# Stepwise editing of an antibody Fv against a 4,5-dioxygenase

The target is a 4,5-dioxygenase from Pseudomonadota.

Target sequence, possibly a single domain of the protein: MTTPQRPVNSHTAYHAHIYFDEQSKALARRLCDASASEFGLKVGRFHEKLVGPHPCWSCQVTLGTRDFDRYIAWLEKNRQQLTVFIHPLTDDDVRDHTEFAYWLGDEIALNLDIFKAT

Starting Fv, numbered sequentially along each chain: VH: EVQLVQSGAEVKKPGASVKVSCKASGYTNDKLDMHWVRQAPGQGLEWIGYIIPFIGYTTYRRKFQGRVTMTADTSTSTVYMELSSLRSEDTAVYYCARTGDNLELEHTMLYWGQGTLVTVSS VL: DVQVTQSPSSLSASVGDRVTITCRSSQSLSLNNGYNYLSWYLHKPGKAPQLLIYEASNRASGVPDRFSGSGSGTDFTLTISSLQPEDFATYYCQQYYLKTYTFGQGTKVEIK

Modelled complex:
């Protein structure tokens, strides 16, 4: 058994994907709203459908090195049962979503096929 | 609404560098992507890259990697694109373009600067 | 890299004509969510480009109804239902799939 990798602030920019479903979407909405209002972060669409590599409904939050440590700590305190998938933004999408991936909560298999065969 | 005003035309020799500025005014938002696009005489539009001014994240088209640098001064709502090792083929009009504020337009180039002619001649 | 190719490269048309321009992508521009990451731009010499269509089929604010976009996946179409004098310009499709951005080579629409 492996110990989950703790998030490490070693990159310039990140996406945090807050995962949710029908039962948990009210909590997810509150986290997204607070990400914008309390942290001033860019918050994407609130997807009540599957998009991209994500196996769950999701909402994207964009953050940089300066906000990373405080935002991740806040997510840990406030996410409750939600899974949050965090990855850096580099020039290698596959590594971003595999080697550099960070998981708060249960890890869930991503659909990585969208990064293949271009 | 956002207005983008670019610095004036430049004439450069091969091997030099140029730094073009793009100042945003009106309803500004430094969390949105600022793109750079150019058009050489007789050619189509060519994407160069973008910067997210608030966090300093940049990505460049592979062709320009190593020659282009984008920076931002969020205190003045200004972004810069510097292109080094200029060649005659870099003669073009350079545009900055900011994406839209609403989420449907966050990846589209909605607001455009007036363009900056950069001429590279020996 | 994702390539997009327009057809035709140029065309001549009269005011009032219906004009159709196609754009084909080297790979699907649709995620599994139904969004199509393709835009259309209009460009006249001496002016900045202007956004016409985003997400394949949505008109940008202020764009006249005569402009429509359609298609999905790899095949996309811009239609001008009744060409007006101000529509003589070069048109570009542009993909924006997964942090990459590529313009087509352009389609010049000229007065016949």
């Amino acid at each position: 058994m492996t110990t989950p990798q703790r998030p490490v602030n070693s990159h310039t920019a990140y996406h945090a994907h807050i995962y949710f479903d029908e039962q948990s979407k009210a909590l997810a909405r509150r986290l997204c709203d607070a990400s914008a209002s309390e942290f001033g972060l860019k918050v994407g669409r609130f997807h009540e459908k599957l998009v991209g590599p994500h196996p769950c409904w999701s909402c994207q939050v964009t953050l940089g090195t300066r906000d990373f440590d405080r935002y991740i700590a806040w997510l840990e305190k406030n996410r409750q049962q939600l899974t949050v998938f965090i990855h850096p933004l580099t020039d290698d999408d596959v590594r971003d979503h595999t080697e550099f991936a960070y998981w708060l909560g249960d890890e869930i298999a991503l659909n990585l096929d969208i990064f293949k065969a271009t | 609404e956002v207005q983008l005003v670019q610095s004036g035309a430049e004439v450069k020799k091969p091997g030099a560098s140029v730094k073009v500025s793009c100042k945003a005014s009106g309803y500004t938002n430094d969390k949105l992507d600022m793109h750079w696009v150019r058009q050489a005489p007789g050619q189509g539009l060519e994407w160069i890259g973008y910067i997210i001014p608030f966090i300093g994240y940049t990505t460049y088209r592979r062709k320009f990697q190593g020659r282009v640098t984008m920076t931002a001064d969020t205190s003045t709502s200004t972004v810069y694109m510097e292109l080094s090792s200029l060649r005659s083929e870099d003669t073009a009009v350079y545009y900055c373009a900011r994406t839209g504020d609403n989420l449907e337009l966050e990846h589209t180039m909605l607001y455009w600067g007036q363009g900056t002619l950069v001429t590279v001649s020996s | 890299d994702v390539q997009v190719t327009q057809s035709p490269s140029s065309l001549s048309a009269s005011v009032g004509d219906r004009v159709t321009i196609t754009c084909r992508s080297s790979q699907s521009l649709s995620l599994n969510n139904g969004y199509n990451y393709l835009s259309w731009y209009l460009h006249k010499p001496g002016k900045a480009p202007q956004l016409l269509i985003y997400e394949a089929s949505n008109r940008a604010s202020g764009v006249p109804d005569r402009f429509s976009g359609s298609g999905s996946g790899t095949d996309f179409t811009l239609t001008i239902s009744s060409l007006q004098p101000e529509d003589f310009a070069t048109y570009y499709c542009q993909q924006y799939y997964l942090k990459t951005y590529t313009f087509g080579q352009g389609t010049k629409v000229e007065i016949k």

All structures and outcomes described here are model predictions, and none has been measured experimentally.

## Step 1: VH F54P

The edit under evaluation is VH F54P, and the resulting Fv is predicted to bind the target more loosely than the starting design, which serves as the template. VH Phe54, in CDR-H2, only grazes target Gly40 and Asp67, and proline makes no lasting contact. Two interactions disappear elsewhere: the hydrogen bond from VH Lys31 to the backbone of target Gly40, and the salt bridge between VH Glu106 and target Lys42. Proline restricts the backbone, so it may reshape the loop and shift how VH sits. The template is unchanged.

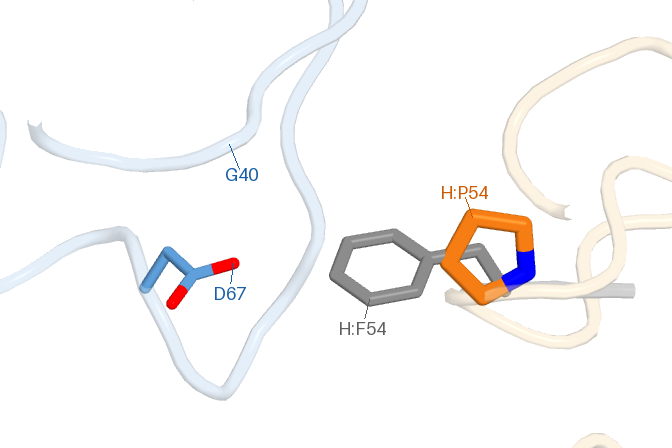
VH F54P beside target Gly40 and Asp67, with the old side chain in gray, the new one in orange and target residues in blue. Here and below, any dashes link polar atoms that lie close in one sampled model; the text counts only contacts that most of the models share.

## Step 2: VL Y35M

The Fv with VL Y35M is expected to bind about as avidly as the template. VL Tyr35, in CDR-L1, hydrogen-bonds to target Arg45 and lies against Arg45, His47 and Lys49. Methionine retains only the packing with Arg45, which suggests that the other contacts add little net benefit. Tyrosine stays.

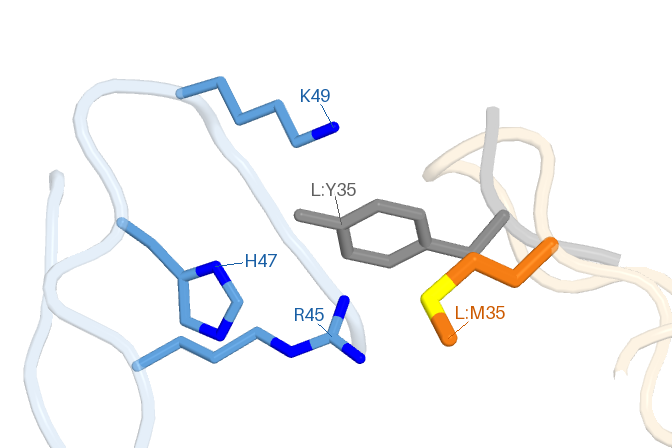
VL Y35M with target Arg45, His47 and Lys49.

## Step 3: VL G34A

There is reason to expect that VL G34A makes binding stronger. VL Gly34, in CDR-L1, has no persistent contact with the target, whereas alanine rests against target Lys49. The added methyl group offers a little nonpolar surface, and replacing a flexible glycine may also steady the loop. The edit enters the template.

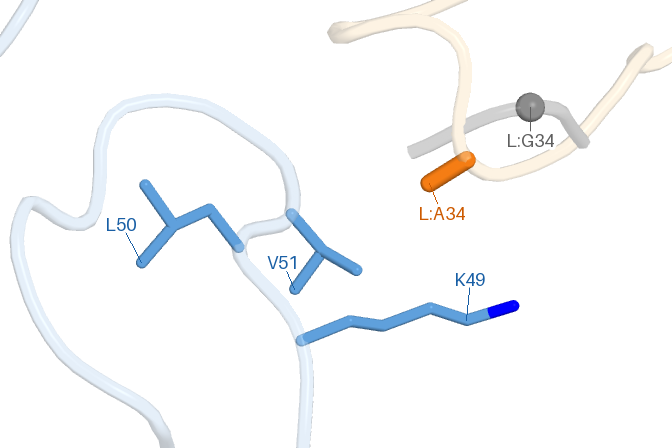
VL G34A with target Lys49, Leu50 and Val51.

## Step 4: VH K31Y

This step evaluates VH K31Y, and the result is a looser predicted binder than the template. VH Lys31, in CDR-H1, hydrogen-bonds to the backbone of target Gly40 and runs along Gly40, Leu41 and Lys42. Tyrosine still touches target Leu41 and Lys42 and reaches Thr62, but it no longer engages Gly40. The new packing apparently does not compensate for the lost hydrogen bond, and the template keeps lysine.

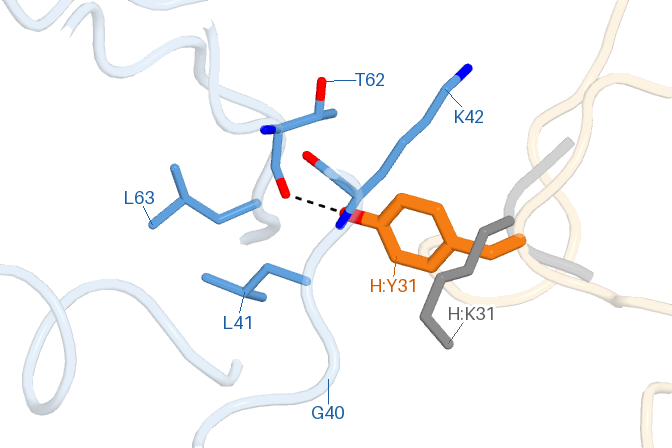
VH K31Y with target Gly40, Leu41, Lys42 and Thr62.

## Step 5: VL E55Q

With VL E55Q, the Fv is predicted to bind far less avidly than the template. VL Glu55, in CDR-L2, forms a salt bridge with target Arg45. The glutamine variant cannot be placed reliably on the target, so its contacts are unknown. Glutamine has nearly the shape of glutamate but no charge, which points to the charge pair as the important feature. The edit is discarded.

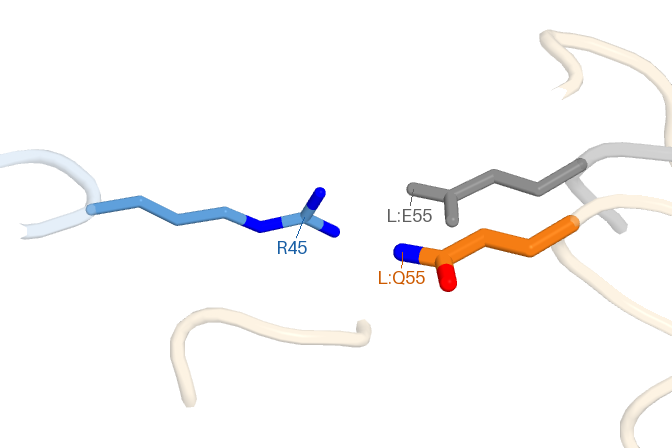
VL E55Q with target Arg45.

## Step 6: VL N32Y

There are grounds to expect that VL N32Y strengthens binding. VL Asn32, in CDR-L1, touches target Val51 and hydrogen-bonds to the backbone of Gly52. Tyrosine forms a backbone-to-backbone hydrogen bond with target Gly52 and lies against Asp113 and Ile114, while neighboring VL Leu31 loses its contact with Ile114. The loop thus redistributes its contacts, although they do not establish where the gain comes from. The edit joins VL G34A in the template.

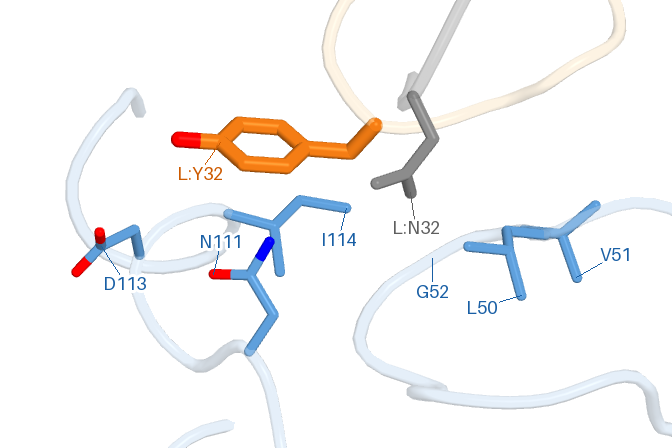
VL N32Y with target Val51, Gly52, Asp113 and Ile114.

## Step 7: VL Y35F

Here the edit is VL Y35F, and the resulting Fv is modelled as about as tight a binder as the template. In the current template, VL Tyr35 contacts target Arg45, His47 and Val51 and hydrogen-bonds to His47. Phenylalanine lacks the hydroxyl and, like methionine earlier, keeps only the packing with Arg45. A bulky, largely nonpolar side chain against that arginine therefore seems sufficient. The edit is not carried forward.

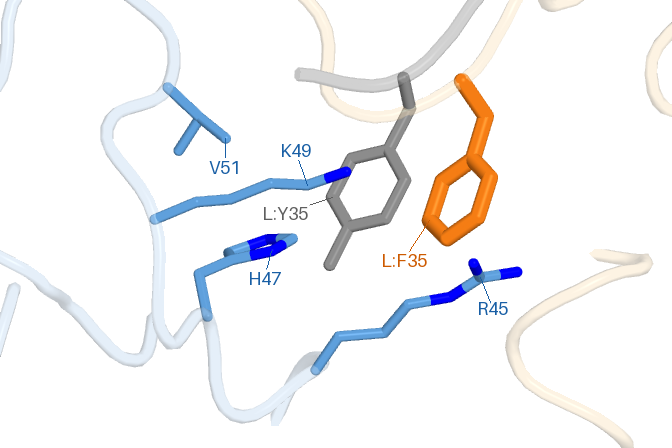
VL Y35F with target Arg45, His47, Lys49 and Val51.

## Step 8: VL Y32D

The Fv carrying VL Y32D is expected to bind roughly as avidly as the template. Aspartate gives up the contacts of VL Tyr32 with target Asp113 and Ile114. It sits against target Val51 and Gly52 and hydrogen-bonds to the Gly52 backbone. This resembles the original asparagine, over which tyrosine is an improvement, so the contacts do not explain why aspartate keeps pace. The template retains tyrosine.

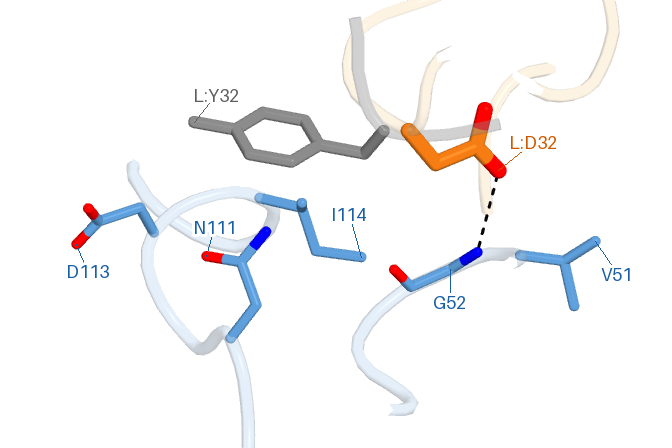
VL Y32D with target Val51, Gly52, Asp113 and Ile114.

## Step 9: VL K99R

There is reason to expect that VL K99R makes binding neither appreciably stronger nor weaker. VL Lys99, in CDR-L3, forms a salt bridge with target Asp93 and a hydrogen bond to the backbone of Thr90. Arginine, also a long, positively charged hydrogen-bond donor, reproduces both interactions, which probably accounts for the similar outcome. Lysine remains in the template.

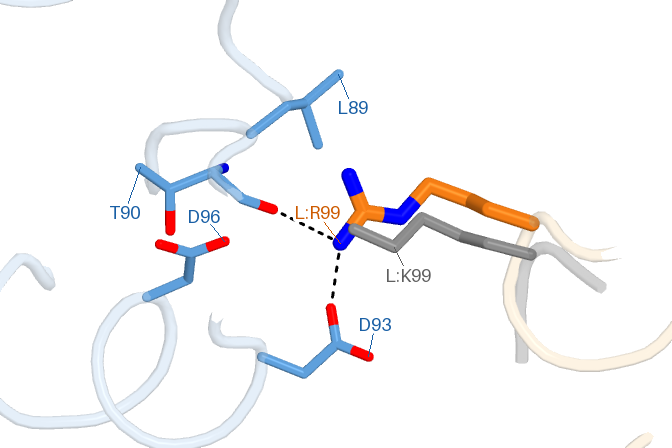
VL K99R with target Leu89, Thr90, Asp93 and Asp96.

## Step 10: VL K99Y

The edit being evaluated is VL K99Y, and the result is predicted to be a far looser binder than the template. The variant has no dependable placement on the target from which to read new contacts. An uncharged tyrosine cannot replace the salt bridge from VL Lys99 to target Asp93, and its rigid ring may be poorly suited to reaching the Thr90 backbone. Together with the tolerance for arginine, this suggests a need for a flexible, positive side chain. The edit is dropped.

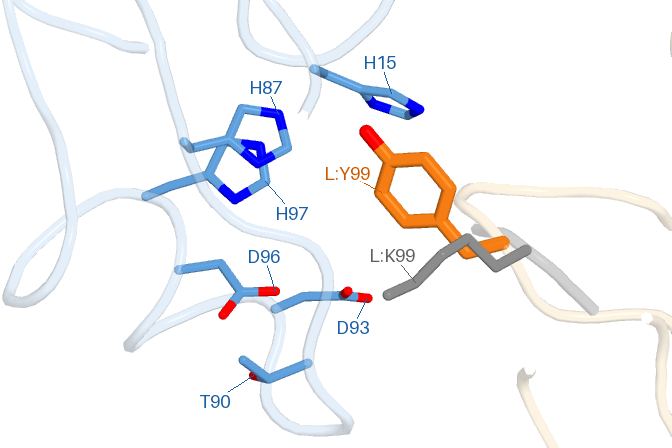
VL K99Y with target His15, His87, Thr90, Asp93, Asp96 and His97.

## Step 11: VH I52L

The Fv with VH I52L is expected to bind more avidly than the template. VH Ile52, in CDR-H2, makes only marginal contact with target Lys42 and Thr62, whereas leucine settles against Lys42. VH Lys31 also gains a backbone hydrogen bond to the same target lysine. Leucine matches isoleucine in size but branches farther from the backbone, so a better fit of shape around Lys42 is a plausible cause. The edit is added to the template.

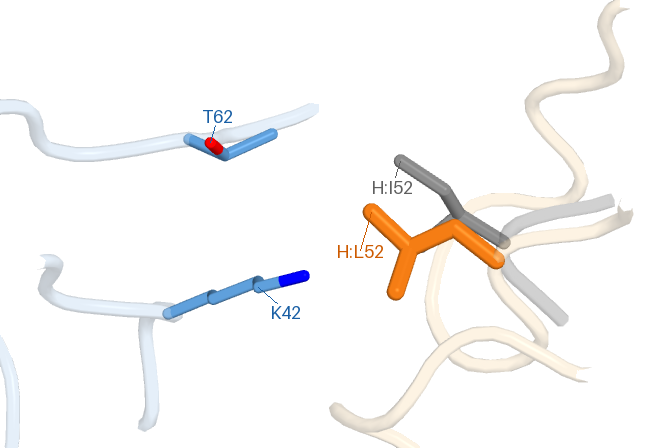
VH I52L with target Lys42 and Thr62.

## Step 12: VH K31W

There are grounds to expect that VH K31W makes binding much weaker. Tryptophan still lies against target Leu41 and Lys42, but it lacks the hydrogen bonds that VH Lys31 makes with Gly40 and Lys42. VH Phe54 also loses its contact with target Lys42.

Elsewhere, VL Asn33 gains a hydrogen bond to the backbone of target Gly52, VL Ala34 pairs backbone to backbone with target Leu50, and VL Tyr35 picks up target Val51. The large indole may shift the Fv so that VL gains contacts at the expense of more valuable ones in VH. The template is unchanged.

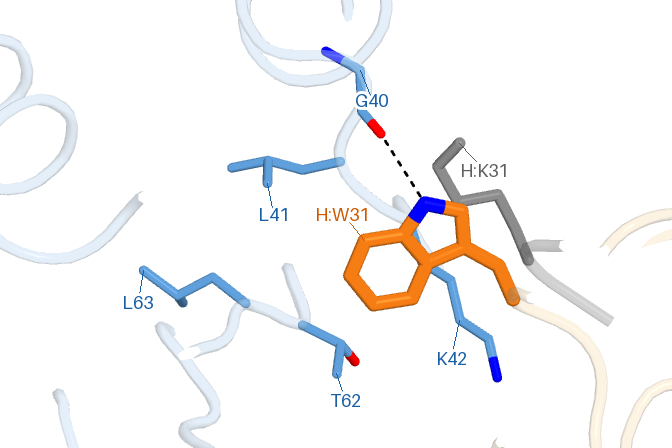
VH K31W with target Gly40, Leu41, Lys42, Thr62 and Leu63.

## Step 13: VH K31S

This step evaluates VH K31S, and the resulting Fv is computed to be a much looser binder than the template. Where VH Lys31 engages target Gly40, Leu41 and Lys42, serine holds no stable contact. It can donate a hydrogen bond but is probably too short to reach. Tyrosine, tryptophan and serine all lose the bond to the Gly40 backbone, which suggests that the reach and terminal amine of lysine matter more than bulk. Lysine is kept.

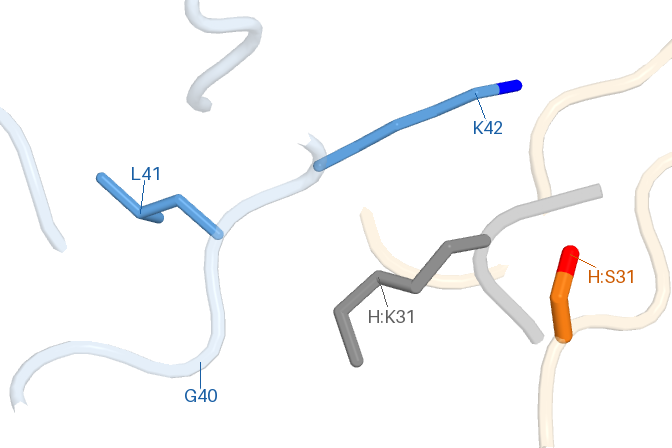
VH K31S with target Gly40, Leu41 and Lys42.

## Step 14: VH Y57H

With VH Y57H, the Fv is predicted to bind about as avidly as the template. VH Tyr57, in CDR-H2, covers target Ala13 and Leu89, and histidine does the same. VL Tyr32 gains a contact with target Asn111, with no evident net benefit. Either ring seems adequate for this small nonpolar patch, and the template keeps tyrosine.

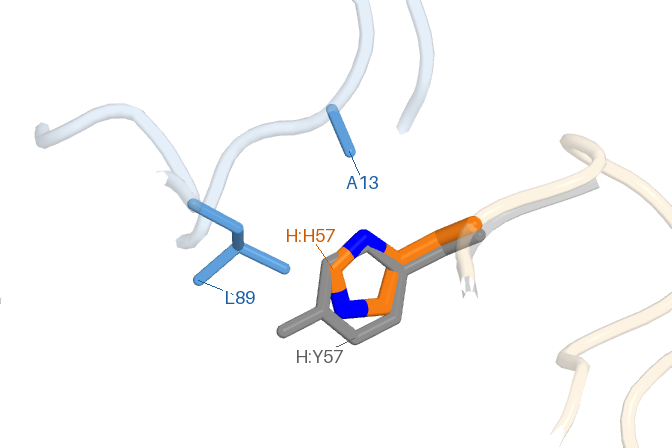
VH Y57H with target Ala13 and Leu89.

## Step 15: VH E104D

There is reason to expect that VH E104D leaves binding essentially unchanged. VH Glu104, in CDR-H3, rests against target Arg45, which the shorter aspartate only brushes. Neither is modelled in a salt bridge with it, and both carry the same charge, so the reduced packing appears to cost little. The edit is not adopted.

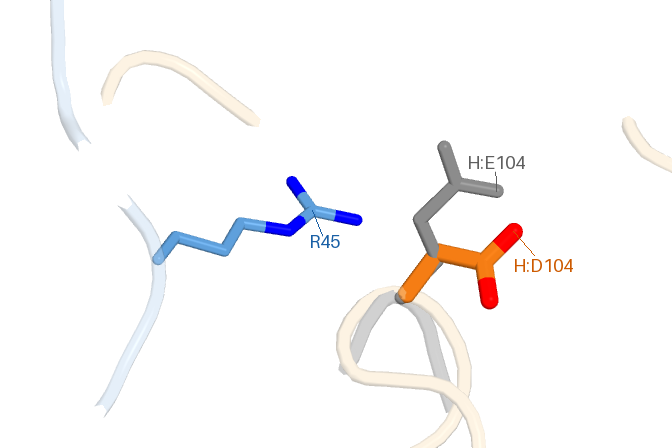
VH E104D with target Arg45.

## Final design: VH I52L + VL N32Y + VL G34A

The best design carries these three edits. It is predicted to bind far more strongly than the starting Fv, and its interface is modelled with confidence.

Final sequence: VH: EVQLVQSGAEVKKPGASVKVSCKASGYTNDKLDMHWVRQAPGQGLEWIGYILPFIGYTTYRRKFQGRVTMTADTSTSTVYMELSSLRSEDTAVYYCARTGDNLELEHTMLYWGQGTLVTVSS VL: DVQVTQSPSSLSASVGDRVTITCRSSQSLSLYNAYNYLSWYLHKPGKAPQLLIYEASNRASGVPDRFSGSGSGTDFTLTISSLQPEDFATYYCQQYYLKTYTFGQGTKVEIK

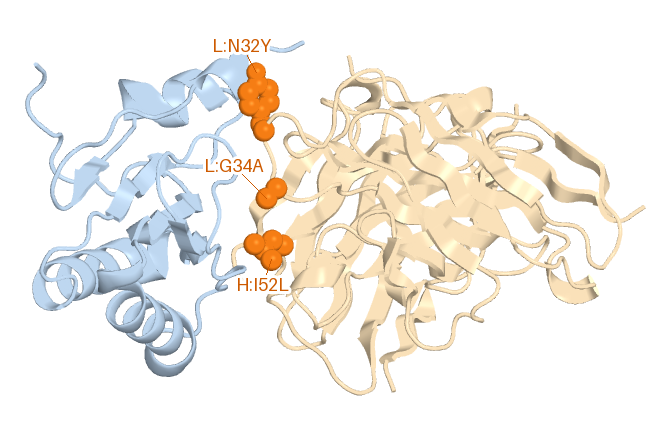
The whole final complex, with the target in pale blue, the Fv in pale orange and the side chains that differ from the start as orange spheres.

## What the target wants from a binder

The predictions favor three charged anchors: an acid at VL position 55 for target Arg45, lysine or arginine at VL position 99 for target Asp93 and the Thr90 backbone, and lysine at VH position 31 for the target stretch from Gly40 to Lys42.

Around these anchors, they favor VH Leu52 against target Lys42 and VL Ala34 against target Lys49. Beside target Gly52, tyrosine at VL position 32 is preferred to asparagine, and aspartate does about as well as tyrosine. Other positions allow some latitude: VL position 35 accepts tyrosine, phenylalanine or methionine against target Arg45, VH position 57 accepts tyrosine or histidine over target Ala13 and Leu89, and VH position 104 accepts either acid.

The predictions argue against neutralizing either VL anchor, replacing VH Lys31 with an aromatic or short side chain, and placing proline at VH position 54. Where an edit trades an anchor for additional contacts, predicted binding still falls.